An aspartate on a helix of ClpS lay at the heart of the binding site, hydrogen bonded by two loops of the starting nanobody (VHH). The target was the ATP-dependent Clp protease adapter protein ClpS from Cyanophyceae.

Target sequence: MSVETLERSSTVRKPAPRYRVLLHNDDYNSMEYVVQTLMQTVASLTQPQAVDIMMEAHTNGLALVITCAQEHAEFYCETLKNHGLISTMEPDE

Starting nanobody: QVQLVETGGGSVQAGDSLTLSCAASERSLSEFYIGWYRQVPGKEREPVAALLRYSGSTNYADSVEGRFTISRDNAKNTMYLRMSSLKPEDTAVYYCAALDYDVGIKFEFYWGQGTQVTVSS

All structures and outcomes here were computed, so they are plausible predictions that no measurement has verified. Numbering is sequential along each chain and follows no antibody scheme. Residues belong to the binder unless marked as the target's.

That aspartate, target Asp52, bonded to binder Tyr33, Tyr54 and Ser55. On one side, Phe107 and Phe109 of CDR3 covered a patch around target Met31. On the other, framework residues Tyr37 and Pro47 met target His58. Each design was made from the best one so far, called the reference, beginning with the starting nanobody.

## Design 1: CDR1 and CDR2

The predicted effect of p.Tyr33Lys/p.Tyr54Trp/p.Asn59Lys on binding was strongly detrimental. Both tyrosines had bonded to target Asp52, while Asn59 had rested against target Glu56 and Thr59. Lysines might seem suited to these acids, but any attraction apparently failed to repay the disrupted contacts. The variant could not be placed reliably, and no single mutation could be blamed.

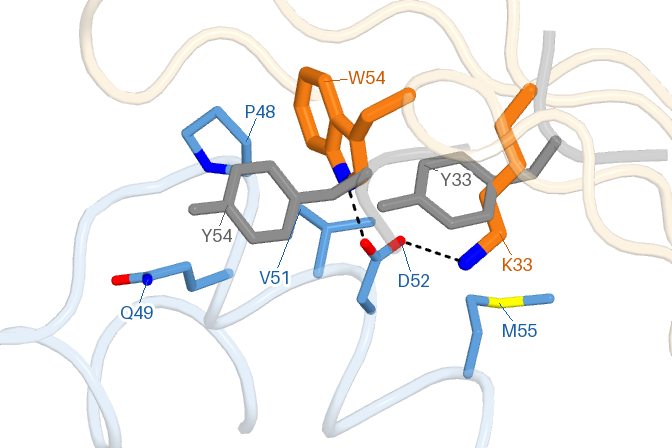
Mutations p.Tyr33Lys/p.Tyr54Trp, with old side chains gray and new ones orange, beside target Pro48, Gln49, Asp52 and Met55 in blue. Each close-up shows one of several predicted models, with close polar atoms joined by dashes; the text goes by what most predictions agree on, which may be fewer bonds.

## Design 2: position 108

Following p.Glu108Lys, modelled binding was essentially unaltered, and the reference stayed. Neither side chain kept in contact with ClpS, which probably explains why even a charge reversal mattered so little.

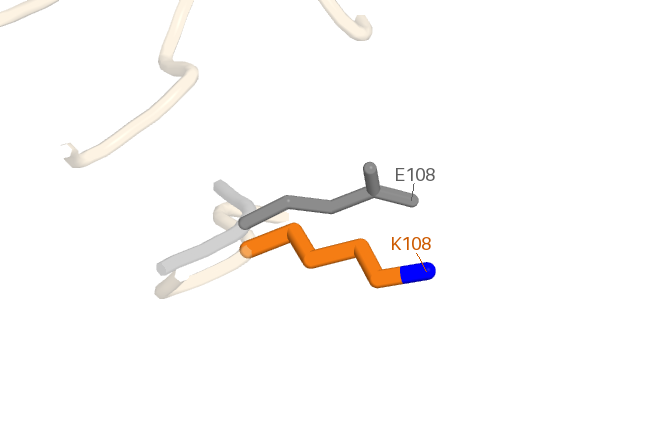
Mutation p.Glu108Lys, with no target residue near enough to draw.

## Design 3: positions 33, 55 and 59

With p.Tyr33Arg/p.Ser55Gly/p.Asn59Leu, the binder was expected to bind less tightly. The mutations removed two hydroxyls that had bonded to target Asp52 and replaced a polar neighbour of target Glu56 with a nonpolar one. Lost polar pairing was a plausible cause, though no dependable structure emerged to check it.

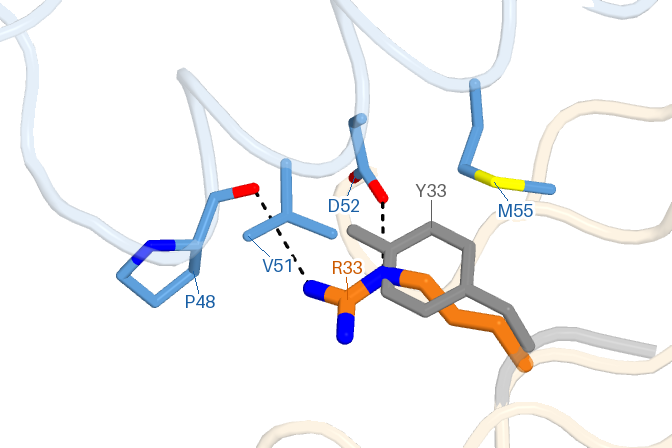
Mutation p.Tyr33Arg beside target Pro48, Val51, Asp52 and Met55.

## Design 4: three aromatic positions

The p.Tyr54Arg/p.Tyr101Phe/p.Phe109Trp design was worth a look because it impaired predicted binding. Tyr54 had lain against target Pro48, Gln49 and Asp52, Tyr101 against target Val51, and Phe109 against target Met31. With three contacts changed at once and the new arrangement uncertain, the cause stayed open.

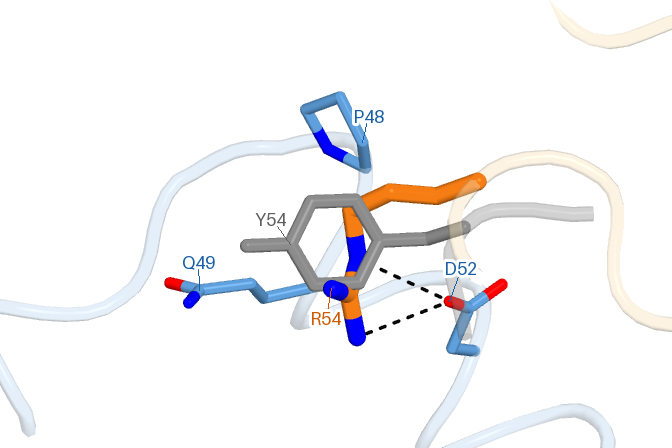
Mutation p.Tyr54Arg beside target Pro48, Gln49 and Asp52.

## Design 5: position 106

Against the reference, the p.Lys106Tyr variant roughly tied on predicted affinity and was not kept. Both residues only grazed target Glu32, so the lysine seemingly had no useful charge pair to lose.

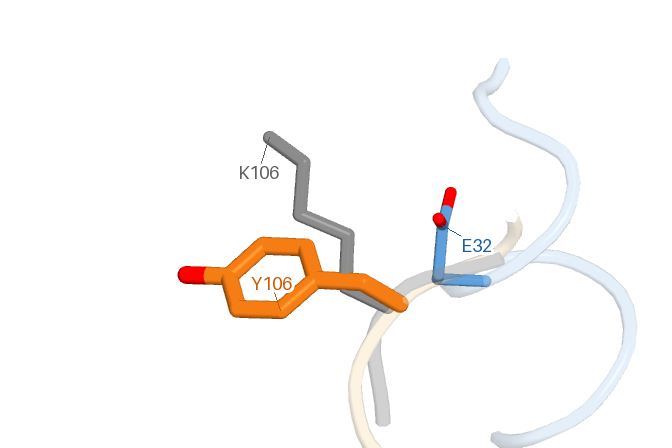
Mutation p.Lys106Tyr near target Glu32.

## Design 6: position 52

Judged against the reference, the p.Leu52Tyr variant's modelled hold on the target was looser. Leu52 had fitted against target Asp52 and Met55, whereas the tyrosine variant found no convincing placement. A larger, rigid ring may have crowded this central spot.

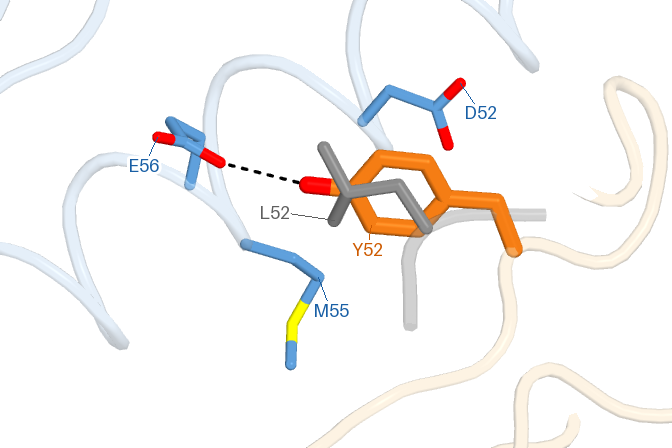
Mutation p.Leu52Tyr beside target Asp52, Met55 and Glu56.

## Design 7: CDR2 and CDR3

The computed effect of p.Leu52Tyr/p.Tyr54Asn/p.Phe107Tyr on binding was severely detrimental. Besides repeating the previous mutation, it removed the ring next to target Pro48 and added a hydroxyl where Phe107 had touched target Met31, Glu32, Val35 and Val51. Either addition could have deepened the loss, but the complex was too uncertain to say which.

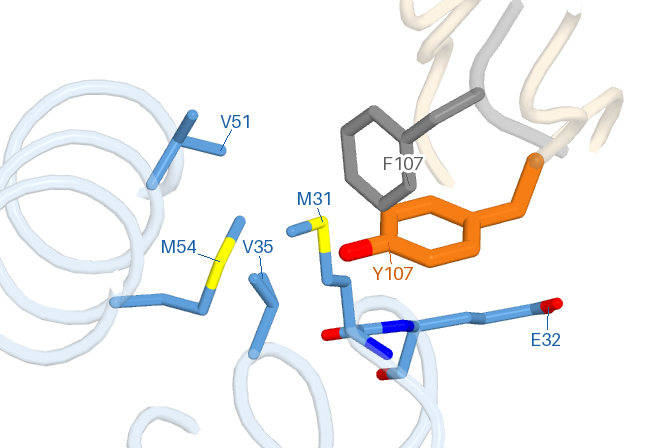
Mutation p.Phe107Tyr among target Met31, Glu32, Val35, Val51 and Met54.

## Design 8: positions 52, 107 and 109

Following p.Leu52Arg/p.Phe107Leu/p.Phe109Leu, predicted binding was greatly reduced, and the binder had no well-defined position. Both rings on target Met31 became smaller side chains, while a long, charged residue replaced the leucine on target Met55. Thinner hydrophobic cover and crowding at the centre were both possible reasons.

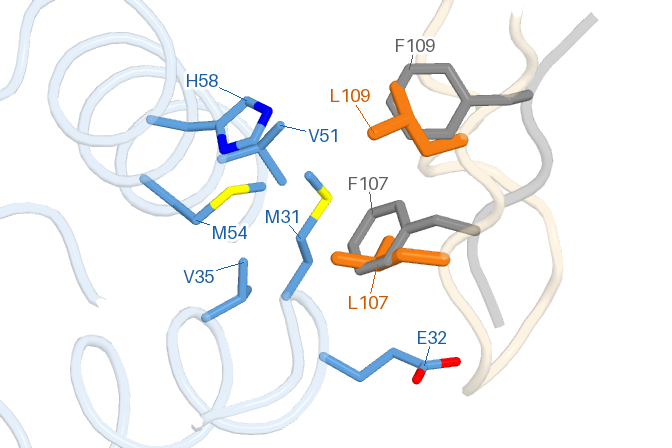
Mutations p.Phe107Leu/p.Phe109Leu near target Met31, Glu32, Val35 and His58.

## Design 9: position 33

With p.Tyr33Arg alone, the binder was expected to bind far less tightly, so the starting nanobody remained the reference. Tyr33 had bonded to target Asp52 and the backbone of target Pro48, and had touched target Val51 and Met55. The arginine variant gave no trustworthy structure. Its long, charged side chain probably suited this partly nonpolar surface poorly, despite the nearby acid.

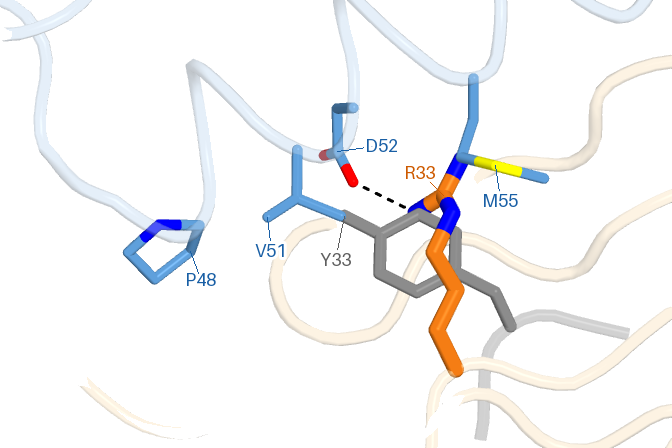
Mutation p.Tyr33Arg with target Pro48, Val51, Asp52 and Met55.

## Design 10: positions 57, 101 and 107

The p.Ser57Arg/p.Tyr101Trp/p.Phe107His design was worth a look because it improved predicted binding, and it became the reference. Ser57 had made no lasting contact, but Arg57 formed a salt bridge with target Glu56. Leu52 also reached that glutamate, and Asn59 bonded to its backbone.

Where Tyr101 had touched only target Val51, the broader Trp101 also covered target Met31, Glu32, Val35 and Met54, and its backbone bonded to target Gln47. It thus took over the patch vacated by Phe107, while His107 hydrogen bonded to target Glu32. Each change made chemical sense, but their contributions were not separated.

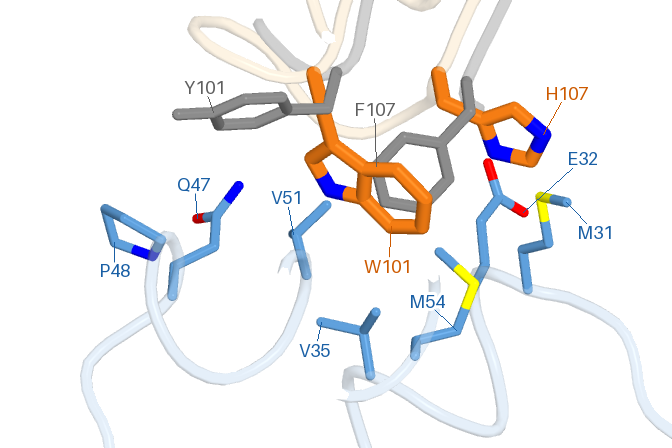
Mutations p.Tyr101Trp/p.Phe107His among target Met31, Glu32, Val35, Gln47, Val51 and Met54.

## Design 11: position 107

Against the new reference, the p.His107Ile variant lost on predicted affinity. Isoleucine touched target Met31 and Glu32 and bonded to the latter through its backbone, but could not supply histidine's side-chain hydrogen bond. Alongside Trp101, which already covered target Met31, that was perhaps a poor exchange.

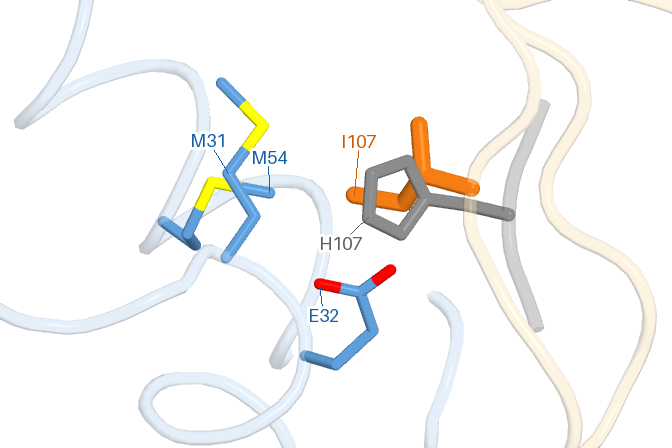
Mutation p.His107Ile beside target Met31, Glu32 and Met54.

## Design 12: within CDR2

Judged against the reference, the computed hold of p.Ala50Met/p.Leu52His/p.Asn59Thr was much looser. Ala50 had sat against target Thr59, Leu52 against target Asp52, Met55 and Glu56, and Asn59 had bonded to the target's backbone. Added bulk or altered polarity may have spoiled this close fit, although the variant's own contacts could not be established.

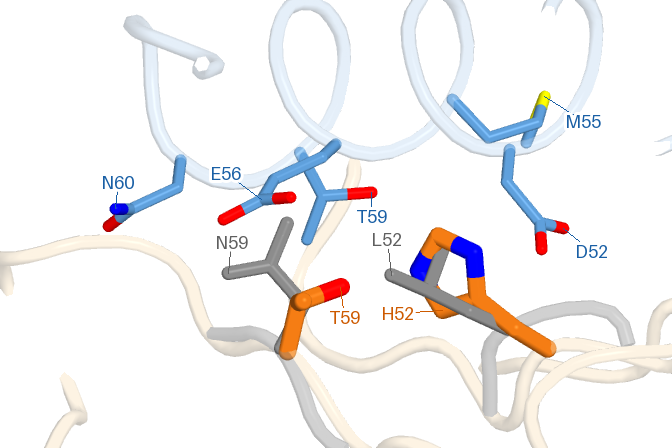
Mutations p.Leu52His/p.Asn59Thr along target Asp52, Met55, Glu56, Thr59 and Asn60.

## Design 13: position 103

The predicted effect of p.Val103Pro on binding was detrimental. Valine had no persistent partner and proline merely brushed target Gln47, so the contacts did not explain the loss. Proline restricts the backbone and may have disfavoured the shape this version of CDR3 needed.

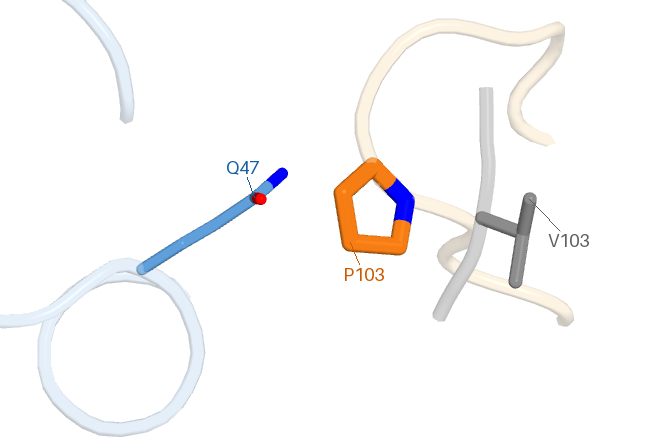
Mutation p.Val103Pro near target Gln47.

## Design 14: position 105

Following p.Ile105Gly, modelled binding was enhanced, and the mutation was carried forward. Isoleucine had only skimmed target Glu32, and glycine made similarly faint contact with target Glu32 and Gln47. Nearby, however, the backbone of Asp102 gained a hydrogen bond to target Gln47. Glycine's flexibility may have let the loop settle more favorably.

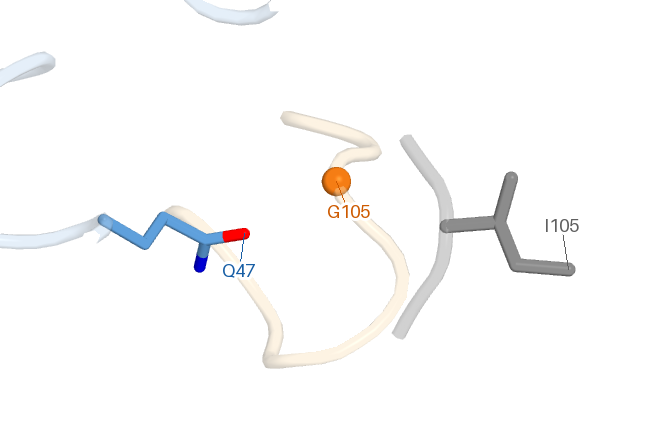
Mutation p.Ile105Gly near target Gln47.

## Design 15: CDR1 and CDR3

With p.Tyr33Phe/p.Leu99Asp/p.Phe109Met, the binder was expected to bind less tightly. Lacking the hydroxyl, Phe33 lost the bonds to target Pro48 and Asp52 and lay against target Met55 and Thr59. Asp99 put a charge where leucine had met the nonpolar target Met55, and Met109 let go of target Met31.

The whole binder shifted, pulling Tyr37 and Pro47 off target His58. New contacts, including a bond from Asn59 to target Asn60, apparently did not compensate.

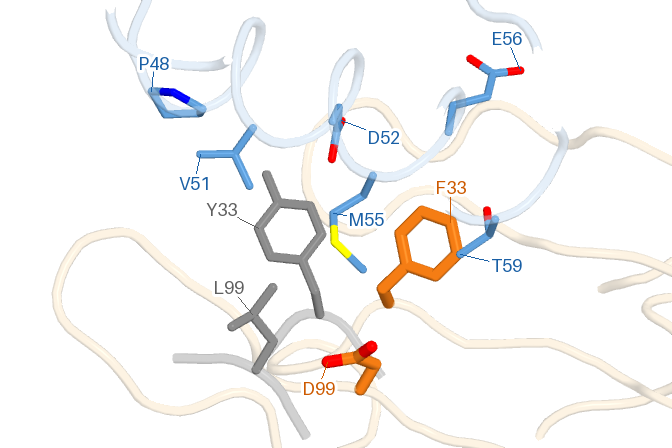
Mutations p.Tyr33Phe/p.Leu99Asp near target Pro48, Asp52, Met55 and Thr59.

## Design 16: position 33

The p.Tyr33Thr design was worth a look because it improved computed binding, and it became the reference. Threonine gave up tyrosine's hydrogen bonds to target Pro48 and Asp52 and simply rested on target Met55, while Leu52 lost touch with target Glu56. The contacts alone did not explain the gain. A compact, uncharged residue may have fitted more easily against the helix, consistent with the losses in designs carrying lysine, arginine or phenylalanine here.

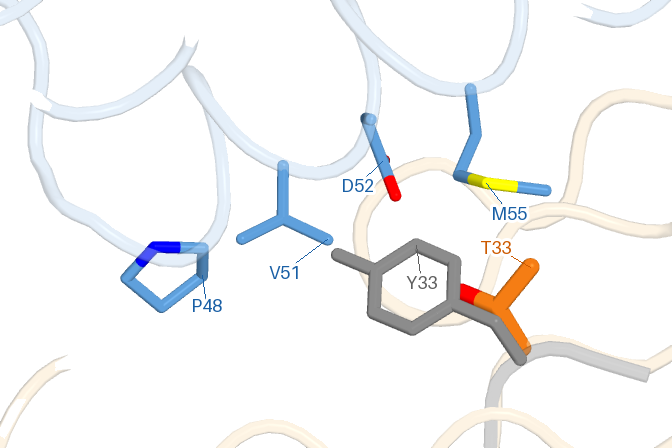
Mutation p.Tyr33Thr beside target Pro48, Val51, Asp52 and Met55.

## Design 17: positions 53, 101 and 107

Against the reference, p.Arg53His/p.Trp101Tyr/p.His107Ile about tied on predicted affinity and was set aside. Position 53 stayed at the fringe of target Asp52. Tyr101 retained target Gln47 and Val51 but gave up target Met31, Glu32, Val35 and Met54, while Ile107 picked up target Met31. Isoleucine may have been more useful beside the smaller ring than beside tryptophan.

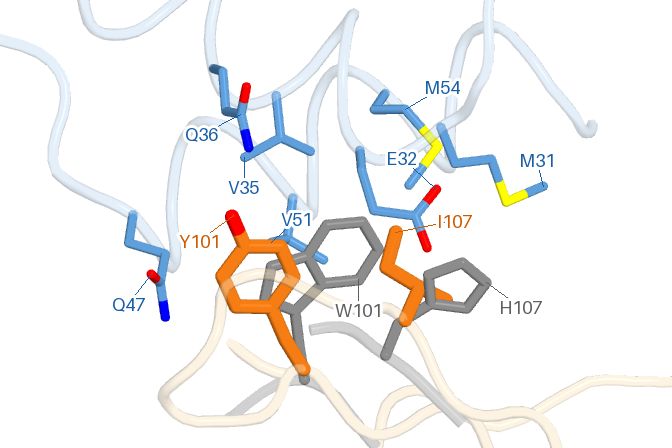
Mutations p.Trp101Tyr/p.His107Ile among target Met31, Glu32, Val35, Gln47 and Val51.

## Design 18: within CDR3

Judged against the reference, the modelled hold of p.Trp101Tyr/p.Val103Pro/p.His107Ile was firmer, and all three mutations were kept. Tyr101 lay against target Gln47, Pro48 and Val51, leaving target Met31 and Glu32 to Ile107, which kept a backbone bond to the glutamate. Pro103, like the valine before it, hardly reached target Gln47.

Both p.Val103Pro and p.His107Ile had been unfavorable alone in an earlier reference, so their value seemed to depend on their neighbours. Proline may have steadied a loop that now contained Tyr101 and Gly105. Design 17 did not isolate that effect, because it also differed at position 53.

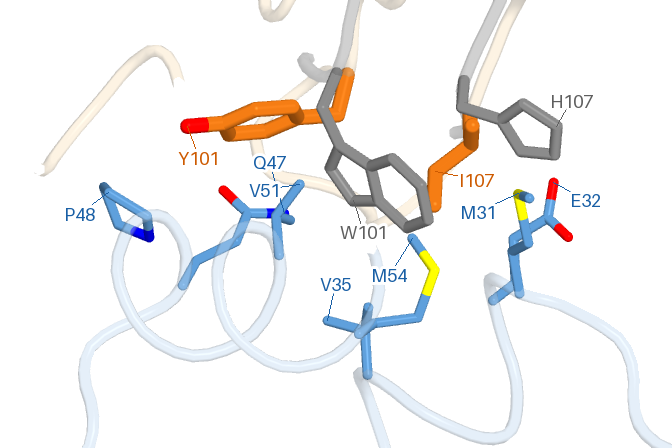
Mutations p.Trp101Tyr/p.His107Ile among target Met31, Glu32, Gln47, Pro48 and Val51.

## Design 19: position 106

The predicted effect of p.Lys106Gln on binding was about neutral, and the reference stood. Glutamine stayed as marginal to target Glu32 as lysine had been, and Tyr101 lost contact with target Pro48 at no evident cost.

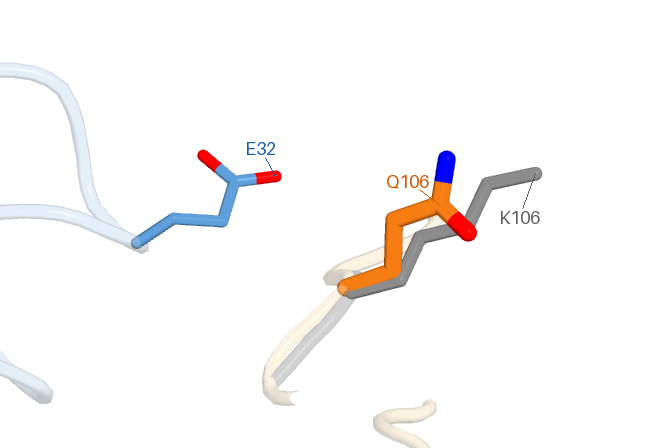
Mutation p.Lys106Gln near target Glu32.

## What the predictions favored

Design 18 was the best overall, with a confidently modelled interface and far better predicted binding than the start. Its net mutations were p.Tyr33Thr/p.Ser57Arg/p.Val103Pro/p.Ile105Gly/p.Phe107Ile.

Final sequence: QVQLVETGGGSVQAGDSLTLSCAASERSLSEFTIGWYRQVPGKEREPVAALLRYSGRTNYADSVEGRFTISRDNAKNTMYLRMSSLKPEDTAVYYCAALDYDPGGKIEFYWGQGTQVTVSS

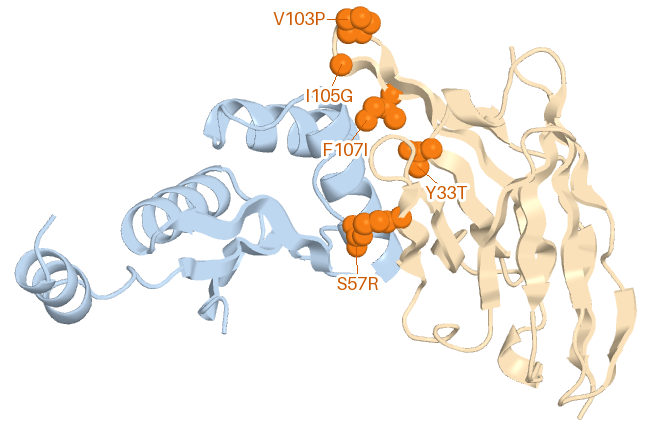
The final complex, with ClpS pale blue, the binder pale orange and side chains that differ from the start as orange spheres.

At the centre, the predictions favored modest, uncharged side chains: Thr33 and Leu99 on target Met55, and Leu52 against target Asp52. That aspartate took its hydrogen bonds from Ser55 and the backbone of Tyr54, an aromatic residue that also covered target Pro48 and Gln49. Positive charge found its place at Arg57, opposite target Glu56. Further along, Tyr37, Pro47 and the small Ala50 held target His58 and Thr59, and the backbone of Tyr60 bonded to target Asn60.

In CDR3, they favored an aromatic residue at 101 over target Val51 and hydrophobic cover for target Met31, finally supplied by Ile107 and Phe109. Positions 101 and 107 appeared best chosen together, along with the loop-shaping Gly105 and Pro103, while the mutations tried at 106 and 108 made little difference.

The predictions argued against arginine at 33 and tyrosine at 52. Less directly, since those mutations came in groups, they also discouraged other bulky or charged residues at those positions, replacing Tyr54 or Phe109, and changes that drew the framework away from target His58.